Mutating a nanobody against ribosomal protein eL22

The starting design is a 113-residue nanobody set against a mostly loop-built surface of the large ribosomal subunit protein eL22 from Galendromus occidentalis. All structures and outcomes here are computed predictions, plausible but not checked by experiment.

Target sequence: MAAAKPARKPVKKTKKGVSGTGKKVGGKKGQLKYFVDCAHPVEDGIMKVSEFEAFLNSRIKVNNKTNNLGKDIVVSREKNKILITSNIAFSKRYLKYLTKKYLKKAGVRDWLRVVATTKDAFELVYYKVPNEDEGEEEEGNE

Starting nanobody: QVQLQESGGGLVQAGGSLRLSCAASGNIRSLNFMGWYRQAPGKEREFVAAILYSGSTKYADSVKGRFTISRDNAKNTVYLQMNSLKPEDTAVYYCASDGPKYWGQGTQVTVSS

This is the structural model for those sequences.
Amino acid sequence: MAAAKPARKPVKKTKKGVSGTGKKVGGKKGQLKYFVDCAHPVEDGIMKVSEFEAFLNSRIKVNNKTNNLGKDIVVSREKNKILITSNIAFSKRYLKYLTKKYLKKAGVRDWLRVVATTKDAFELVYYKVPNEDEGEEEEGNE
Amino acid sequence: QVQLQESGGGLVQAGGSLRLSCAASGNIRSLNFMGWYRQAPGKEREFVAAILYSGSTKYADSVKGRFTISRDNAKNTVYLQMNSLKPEDTAVYYCASDGPKYWGQGTQVTVSS
């Protein structure tokens, strides 16, 4: 049970900007689950988990439409951790993208990094040194 | 190892001003996050203000408009200018850095009416 710093494995998929392709996640598991741990910035008062939850509810696309979660994707909260539960295809990379987008909207993008902690989870952590986000993946939004 | 040393605390009347300083020393290799937290008796520690190396700032709602955080990157020092002080601002003020991972010993600010 390692809280290891997972190396960011480059999973090259072309799922940017489109999640919930309408494909069901079938088989034995039945659901995808992902987490974003926001404890640090929320406890410090520079971020509100409720605003992030609302952002995700409004911005996650299903069949190329926002506000179309239905019963396929559920955004919920456990204390200061966001949980995404999905019955359809939903990538961890898409969640990272939306998280970064929220941080920019909230004016804290230069404060917080989105770091993978497990294959199913991210954590929001402060940048330790100035100008040290060279490993940041630009999602091609420029 | 990073050491943080606060100064500038004291007793002041309501409506007055104080300026806190926090100097960082030791293995300080370009600290990014530097901030202030405070703890009043019987209360949990709360965020006050923080500043990045770039100059970007954040403030708690309770102090916005009254407090100003600034930094001198050449001296690895952060300042908190506290204006229009209220009795509710009475607390031990702590400087914090690196995540925050490092903490100072705290400086007492007492605002009397």

Residues are numbered sequentially along each chain, not by an antibody scheme. The binder's F33, A50, L52, S56 and K58 gather around target W111. On the binder's framework, Y37 hydrogen-bonds to target D44, and F47 lies against target D44 and I46. The target's stretch from Y126 to P130 meets binder N32 and F33 in CDR1, Y53 in CDR2 and P100 in CDR3. Each trial makes one binder mutation in the best design so far and is compared with that design.

1. G99P, in CDR3, gives a predicted gain and is carried forward. The glycine only grazes target Y126, and the proline has no consistent contact in this model, so the contacts do not explain the result. Replacing the most flexible residue with the most constrained one may help hold the loop in a useful shape.

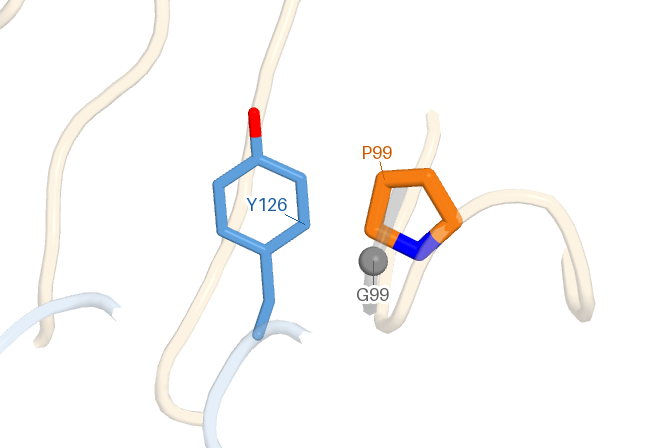
G99P near target Y126, with the old side chain in gray, the new one in orange and the target's residues in blue. Only one of the repeated predictions is pictured each time, with dashes for its possible hydrogen bonds; the text goes by what most predictions agree on, which may be fewer bonds.

2. K58P, in CDR2, brings a large predicted loss, so K58 stays. The lysine rests against target I46 and W111, hydrophobic partners that suit its long carbon chain. The variant cannot be placed on the target with confidence, which leaves its contacts unknown. Proline probably gives up that packing and, lacking a backbone NH, may also disturb the local fold.

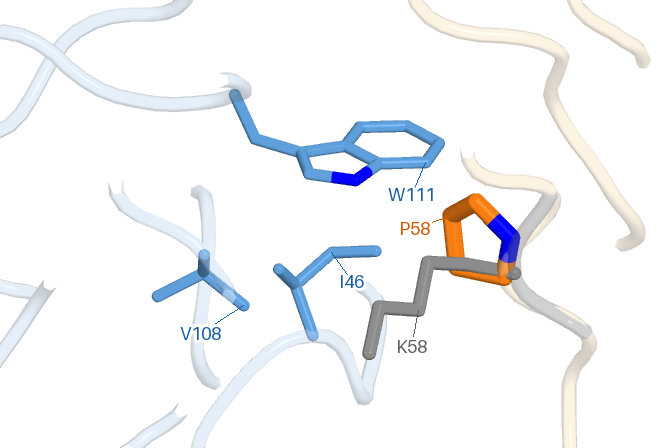
K58P with target I46, V108 and W111, the variant laid onto the earlier design's pose.

3. With N32F, in CDR1, computed binding goes down, and the mutation is dropped. N32 hydrogen-bonds to the backbone of target Y127, pairs backbone to backbone with K128, and touches V129 and P130. Phenylalanine trades these for packing against target Y126 and Y127, and the binder shifts. Binder F33 picks up target D44 and I46, while binder F47 leaves D44 and the hydrogen bond from binder Y37 moves to the D44 backbone. The new packing apparently cannot make up for the lost polar contacts.

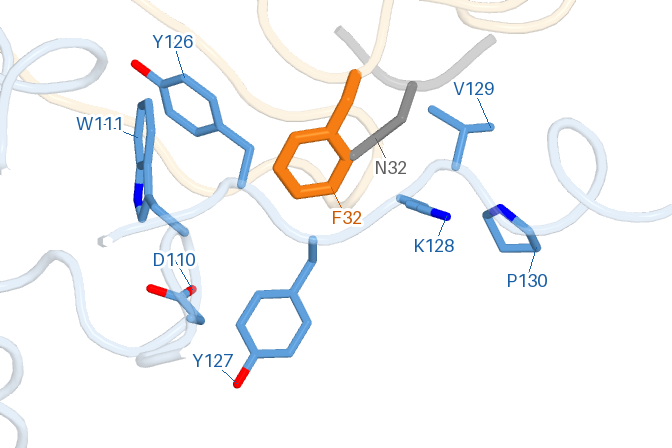
N32F with target D110, W111 and Y126 through P130.

4. S30N, in CDR1, leaves computed binding about the same, and serine stays. It sits against target P130, which the asparagine only brushes. Since loosening this contact costs so little, it is probably a minor one.

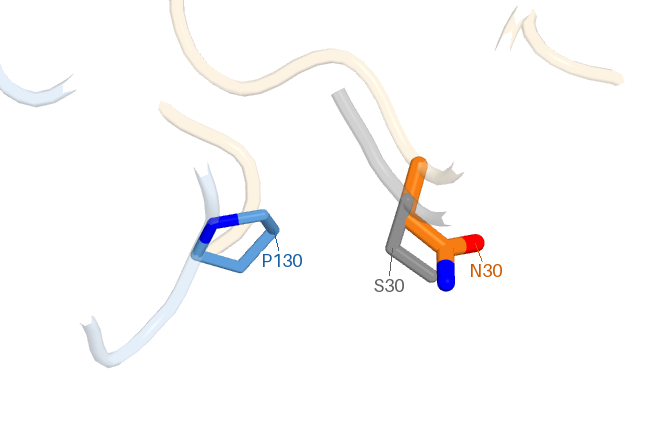
S30N beside target P130.

5. P100R, in CDR3, is predicted to stabilize the complex and joins G99P. In the best design so far, P100 has no lasting contact with the target. Arginine lies against target D44 and forms a salt bridge with it, a natural match between a long cationic side chain and an acid. Elsewhere, binder D98 gains a salt bridge to target K128 and binder F47 meets target G45, so the benefit may extend beyond the arginine's own contact.

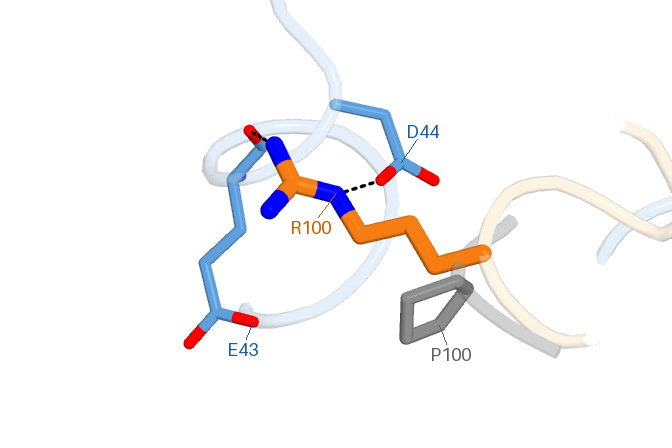
P100R with target E43 and D44, the old binder laid onto the new pose.

6. P99S produces a predicted loss, so the proline remains. With R100 next to it, P99 now rests on target D44 and Y126, whereas serine keeps only Y126. The ring may therefore supply both contact surface and stiffness, which would fit its advantage over glycine as well.

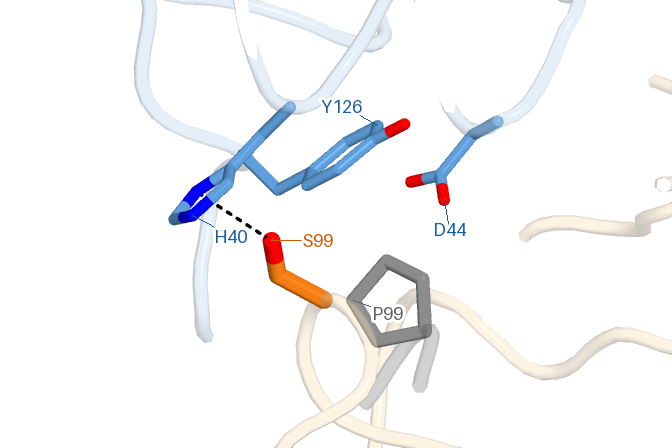
P99S with target H40, D44 and Y126.

7. N32I is predicted to destabilize the complex and is discarded. Here asparagine hydrogen-bonds to the backbone of target Y127 and contacts V129. Isoleucine has no polar side-chain group and only skims target Y127, K128 and V129. Binder Y53 also loses target P130, and the salt bridge from binder D98 to target K128 breaks. As with phenylalanine, a hydrophobic side chain seems a poor partner for exposed backbone.

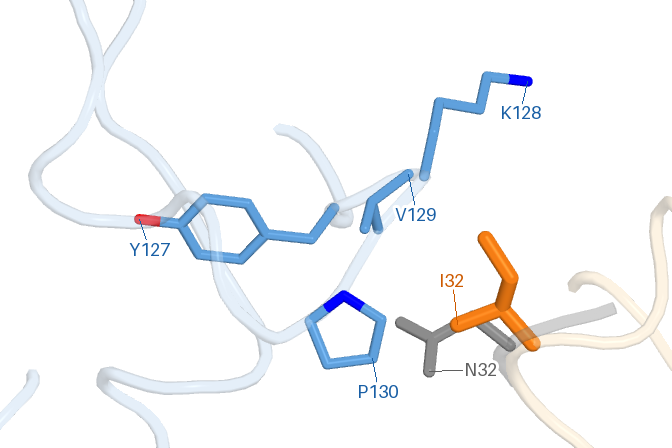
N32I with target Y127, K128, V129 and P130.

8. Computed binding goes down with D98L, in CDR3, and the aspartate is retained. Leucine exchanges the salt bridge to target K128 for packing against target D44 and Y126. Binder N32 gains packing and a hydrogen bond at target K128, and the backbone of binder R100 bonds to target D44. Added contacts do not guarantee an improvement: the charge pair may be worth more, or aspartate may suit the loop's shape better.

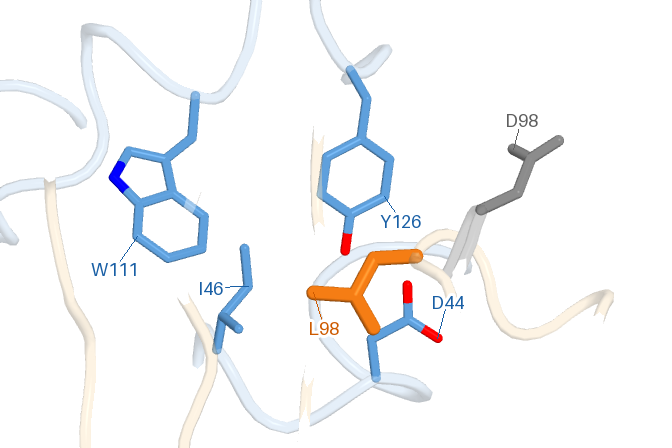
D98L with target D44, I46, W111 and Y126, the old binder laid onto the new pose.

9. S56K, in CDR2, gives a predicted loss and is not kept. Serine hydrogen-bonds to target D110 and W111, while lysine lies along D110 and forms a salt bridge with it. Binder R100 gains a bridge to target E43, but binder D98 loses its bridge to target K128. Although the charges match, lysine may fit this spot less well than a neutral hydrogen-bonding group.

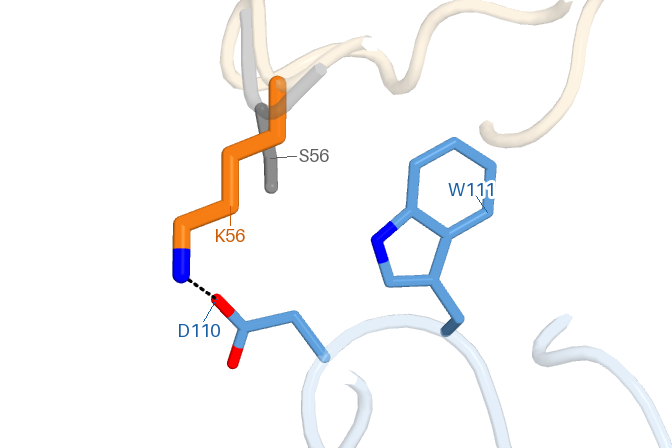
S56K with target D110 and W111.

10. N32D sends computed binding down, so N32 stays. Aspartate touches target P130 but loses both V129 and the hydrogen bond to the Y127 backbone. A new salt bridge from binder R100 to target E43 does not compensate. Aspartate is close to asparagine in shape, yet its side chain cannot donate a hydrogen bond. Phenylalanine and isoleucine share that limitation, which suggests the amide NH2 is what matters.

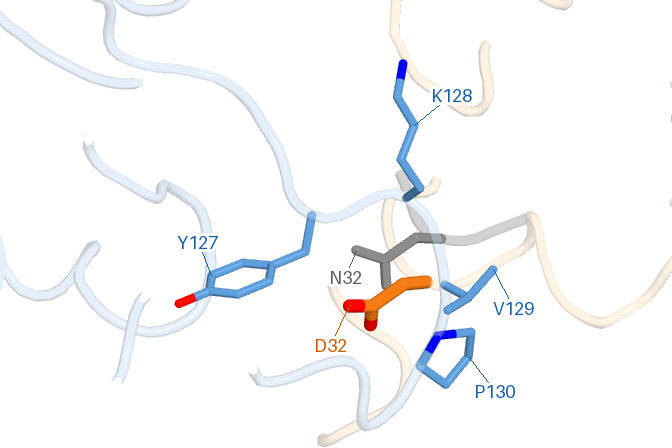
N32D with target Y127, K128, V129 and P130.

11. I51Y, in CDR2, is predicted to destabilize the complex severely and is dropped. Either residue makes only glancing contact with target W111, so direct contacts do not explain the loss. Nearby, binder S56 loses its hydrogen bond to W111 and binder Y53 gains target V129, while binder D98 parts from target K128. The bulkier ring may distort CDR2 and displace the residues that face the target.

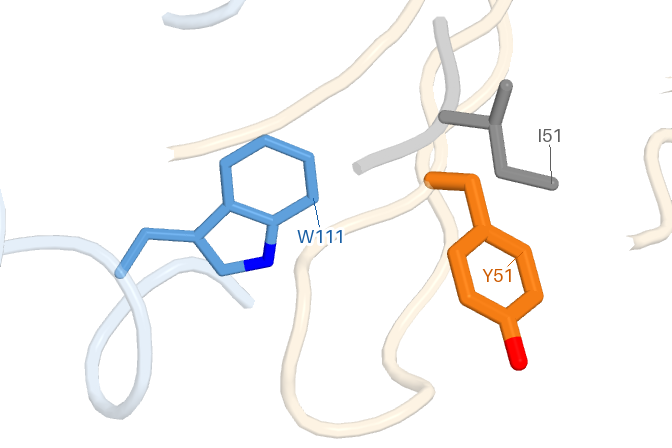
I51Y near target W111.

12. S56V results in a predicted loss, and serine is retained. Valine still touches target D110 and W111 but cannot make the hydroxyl's hydrogen bonds to them. With no other contact changes to account for it, the result points to the value of hydrogen bonding here.

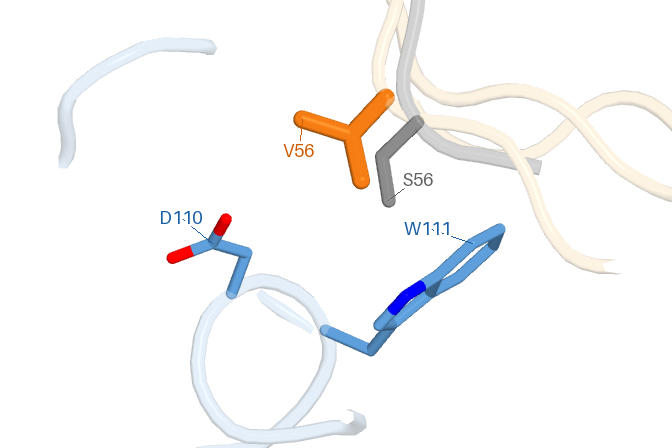
S56V with target D110 and W111.

13. With L52S, in CDR2, computed binding goes up, and the mutation is carried forward alongside G99P and P100R. Leucine presses against target D110 and W111, whereas serine keeps the W111 contact and hydrogen-bonds to D110. Binder S54 now bonds to D110 too, and binder F33 reaches target I46. The backbone of binder N32 gains a hydrogen bond to W111 as binder S56 loses its own. A small hydroxyl probably suits the carboxylate better than a hydrocarbon does, and may let the neighboring residues settle closer.

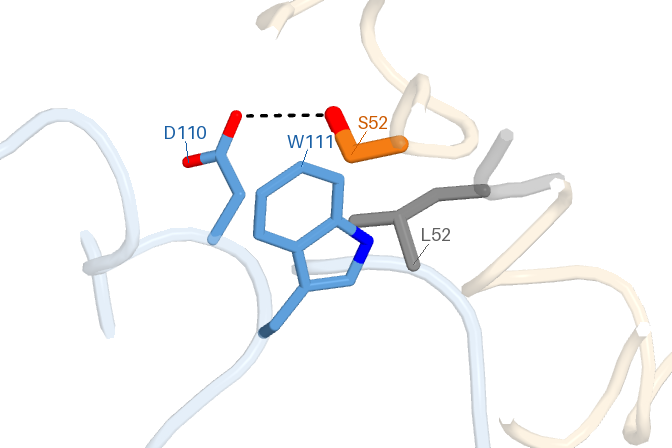
L52S with target D110 and W111.

14. S56Q makes no appreciable difference to computed binding and is not adopted. In the best design so far, S56 touches and hydrogen-bonds to target D110. Glutamine lies against target G107 and D110 and hydrogen-bonds to their backbone. With S52 present, at least, the position seems to tolerate a longer side chain that is still neutral and polar.

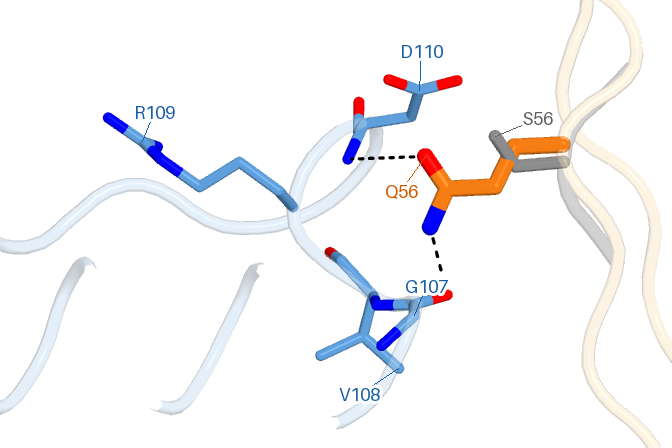
S56Q with target G107, V108, R109 and D110.

15. S52D causes a large predicted loss, so S52 stays. Aspartate loses the hydrogen bond to target D110 and hardly reaches W111. The contacts that binder N32, F33 and S54 gained with L52S also disappear. New ones, from binder N32 to target Y126, binder S56 to target W111 and binder R100 to target H40, do not rescue it. Repulsion between the new carboxylate and D110 is the likely cause.

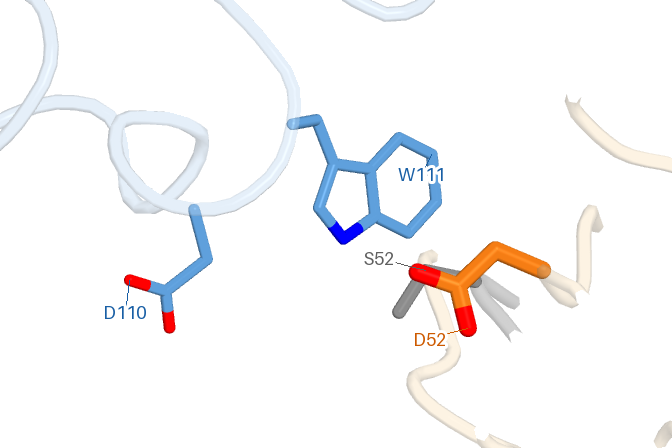
S52D with target D110 and W111.

16. F33N, in CDR1, drives computed binding sharply down and is rejected. The phenyl ring spans target I46, W111 and Y126, while asparagine reaches only W111. The binder shifts, and its N32 backbone loses the hydrogen bond to W111, although binder S56 gains packing on W111 and binder R100 forms a salt bridge with target E43. A small polar side chain probably cannot fill this hydrophobic patch.

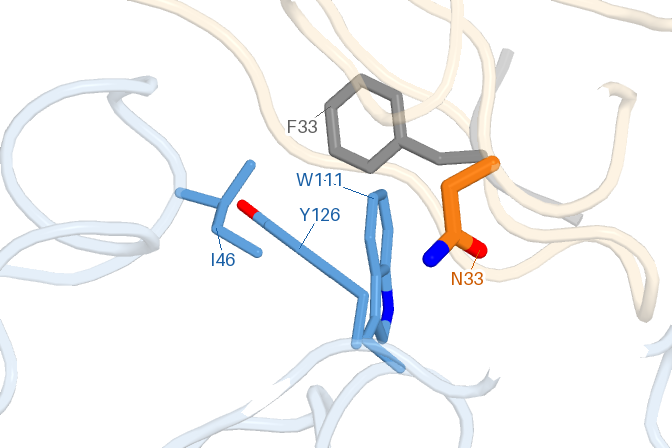
F33N with target I46, W111 and Y126.

The best design overall is the one from trial 13, carrying L52S, G99P and P100R. It shows a large predicted gain over the start, and its interface is modelled with confidence.

Final nanobody: QVQLQESGGGLVQAGGSLRLSCAASGNIRSLNFMGWYRQAPGKEREFVAAISYSGSTKYADSVKGRFTISRDNAKNTVYLQMNSLKPEDTAVYYCASDPRKYWGQGTQVTVSS

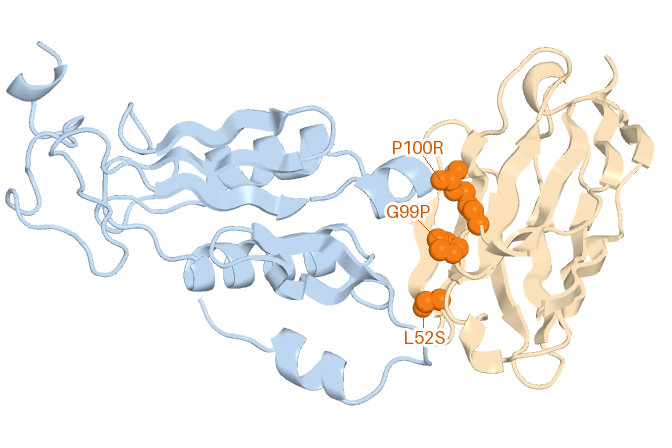
The whole final complex, with the target in pale blue, the binder in pale orange and the side chains that differ from the start as orange spheres.

Against this target, the predictions favor a hydrophobic center flanked by polar partners for the acidic residues. At the center, they favor an aromatic ring at binder position 33, covering target I46, W111 and Y126, and the long side chain of K58 along I46 and W111, though only one alternative was tried at each. Binder F47 and A50 add packing there, binder Y37 meets target D44, and binder D61 forms a salt bridge with target K48, but these positions were not tested.

The two main acids appear to need different partners. Target D110 is best served by small hydroxyls, supplied by binder S52, S54 and S56, with glutamine tolerated at 56. Target D44 pairs well with arginine at binder position 100, beside a proline at 99 that also contacts target Y126. The predictions further favor asparagine at binder position 32, which bonds to the backbone of target D110 in the final model. They prefer aspartate to leucine at 98, although its salt bridge is not among the final contacts.

The changes to avoid in the binder, by these predictions, are above all a negative charge at 52, a small polar residue at 33, proline at 58 and tyrosine at 51. Smaller predicted losses follow from removing the side-chain hydrogen-bond donor at 32, placing valine or lysine at 56, or giving up the proline at 99.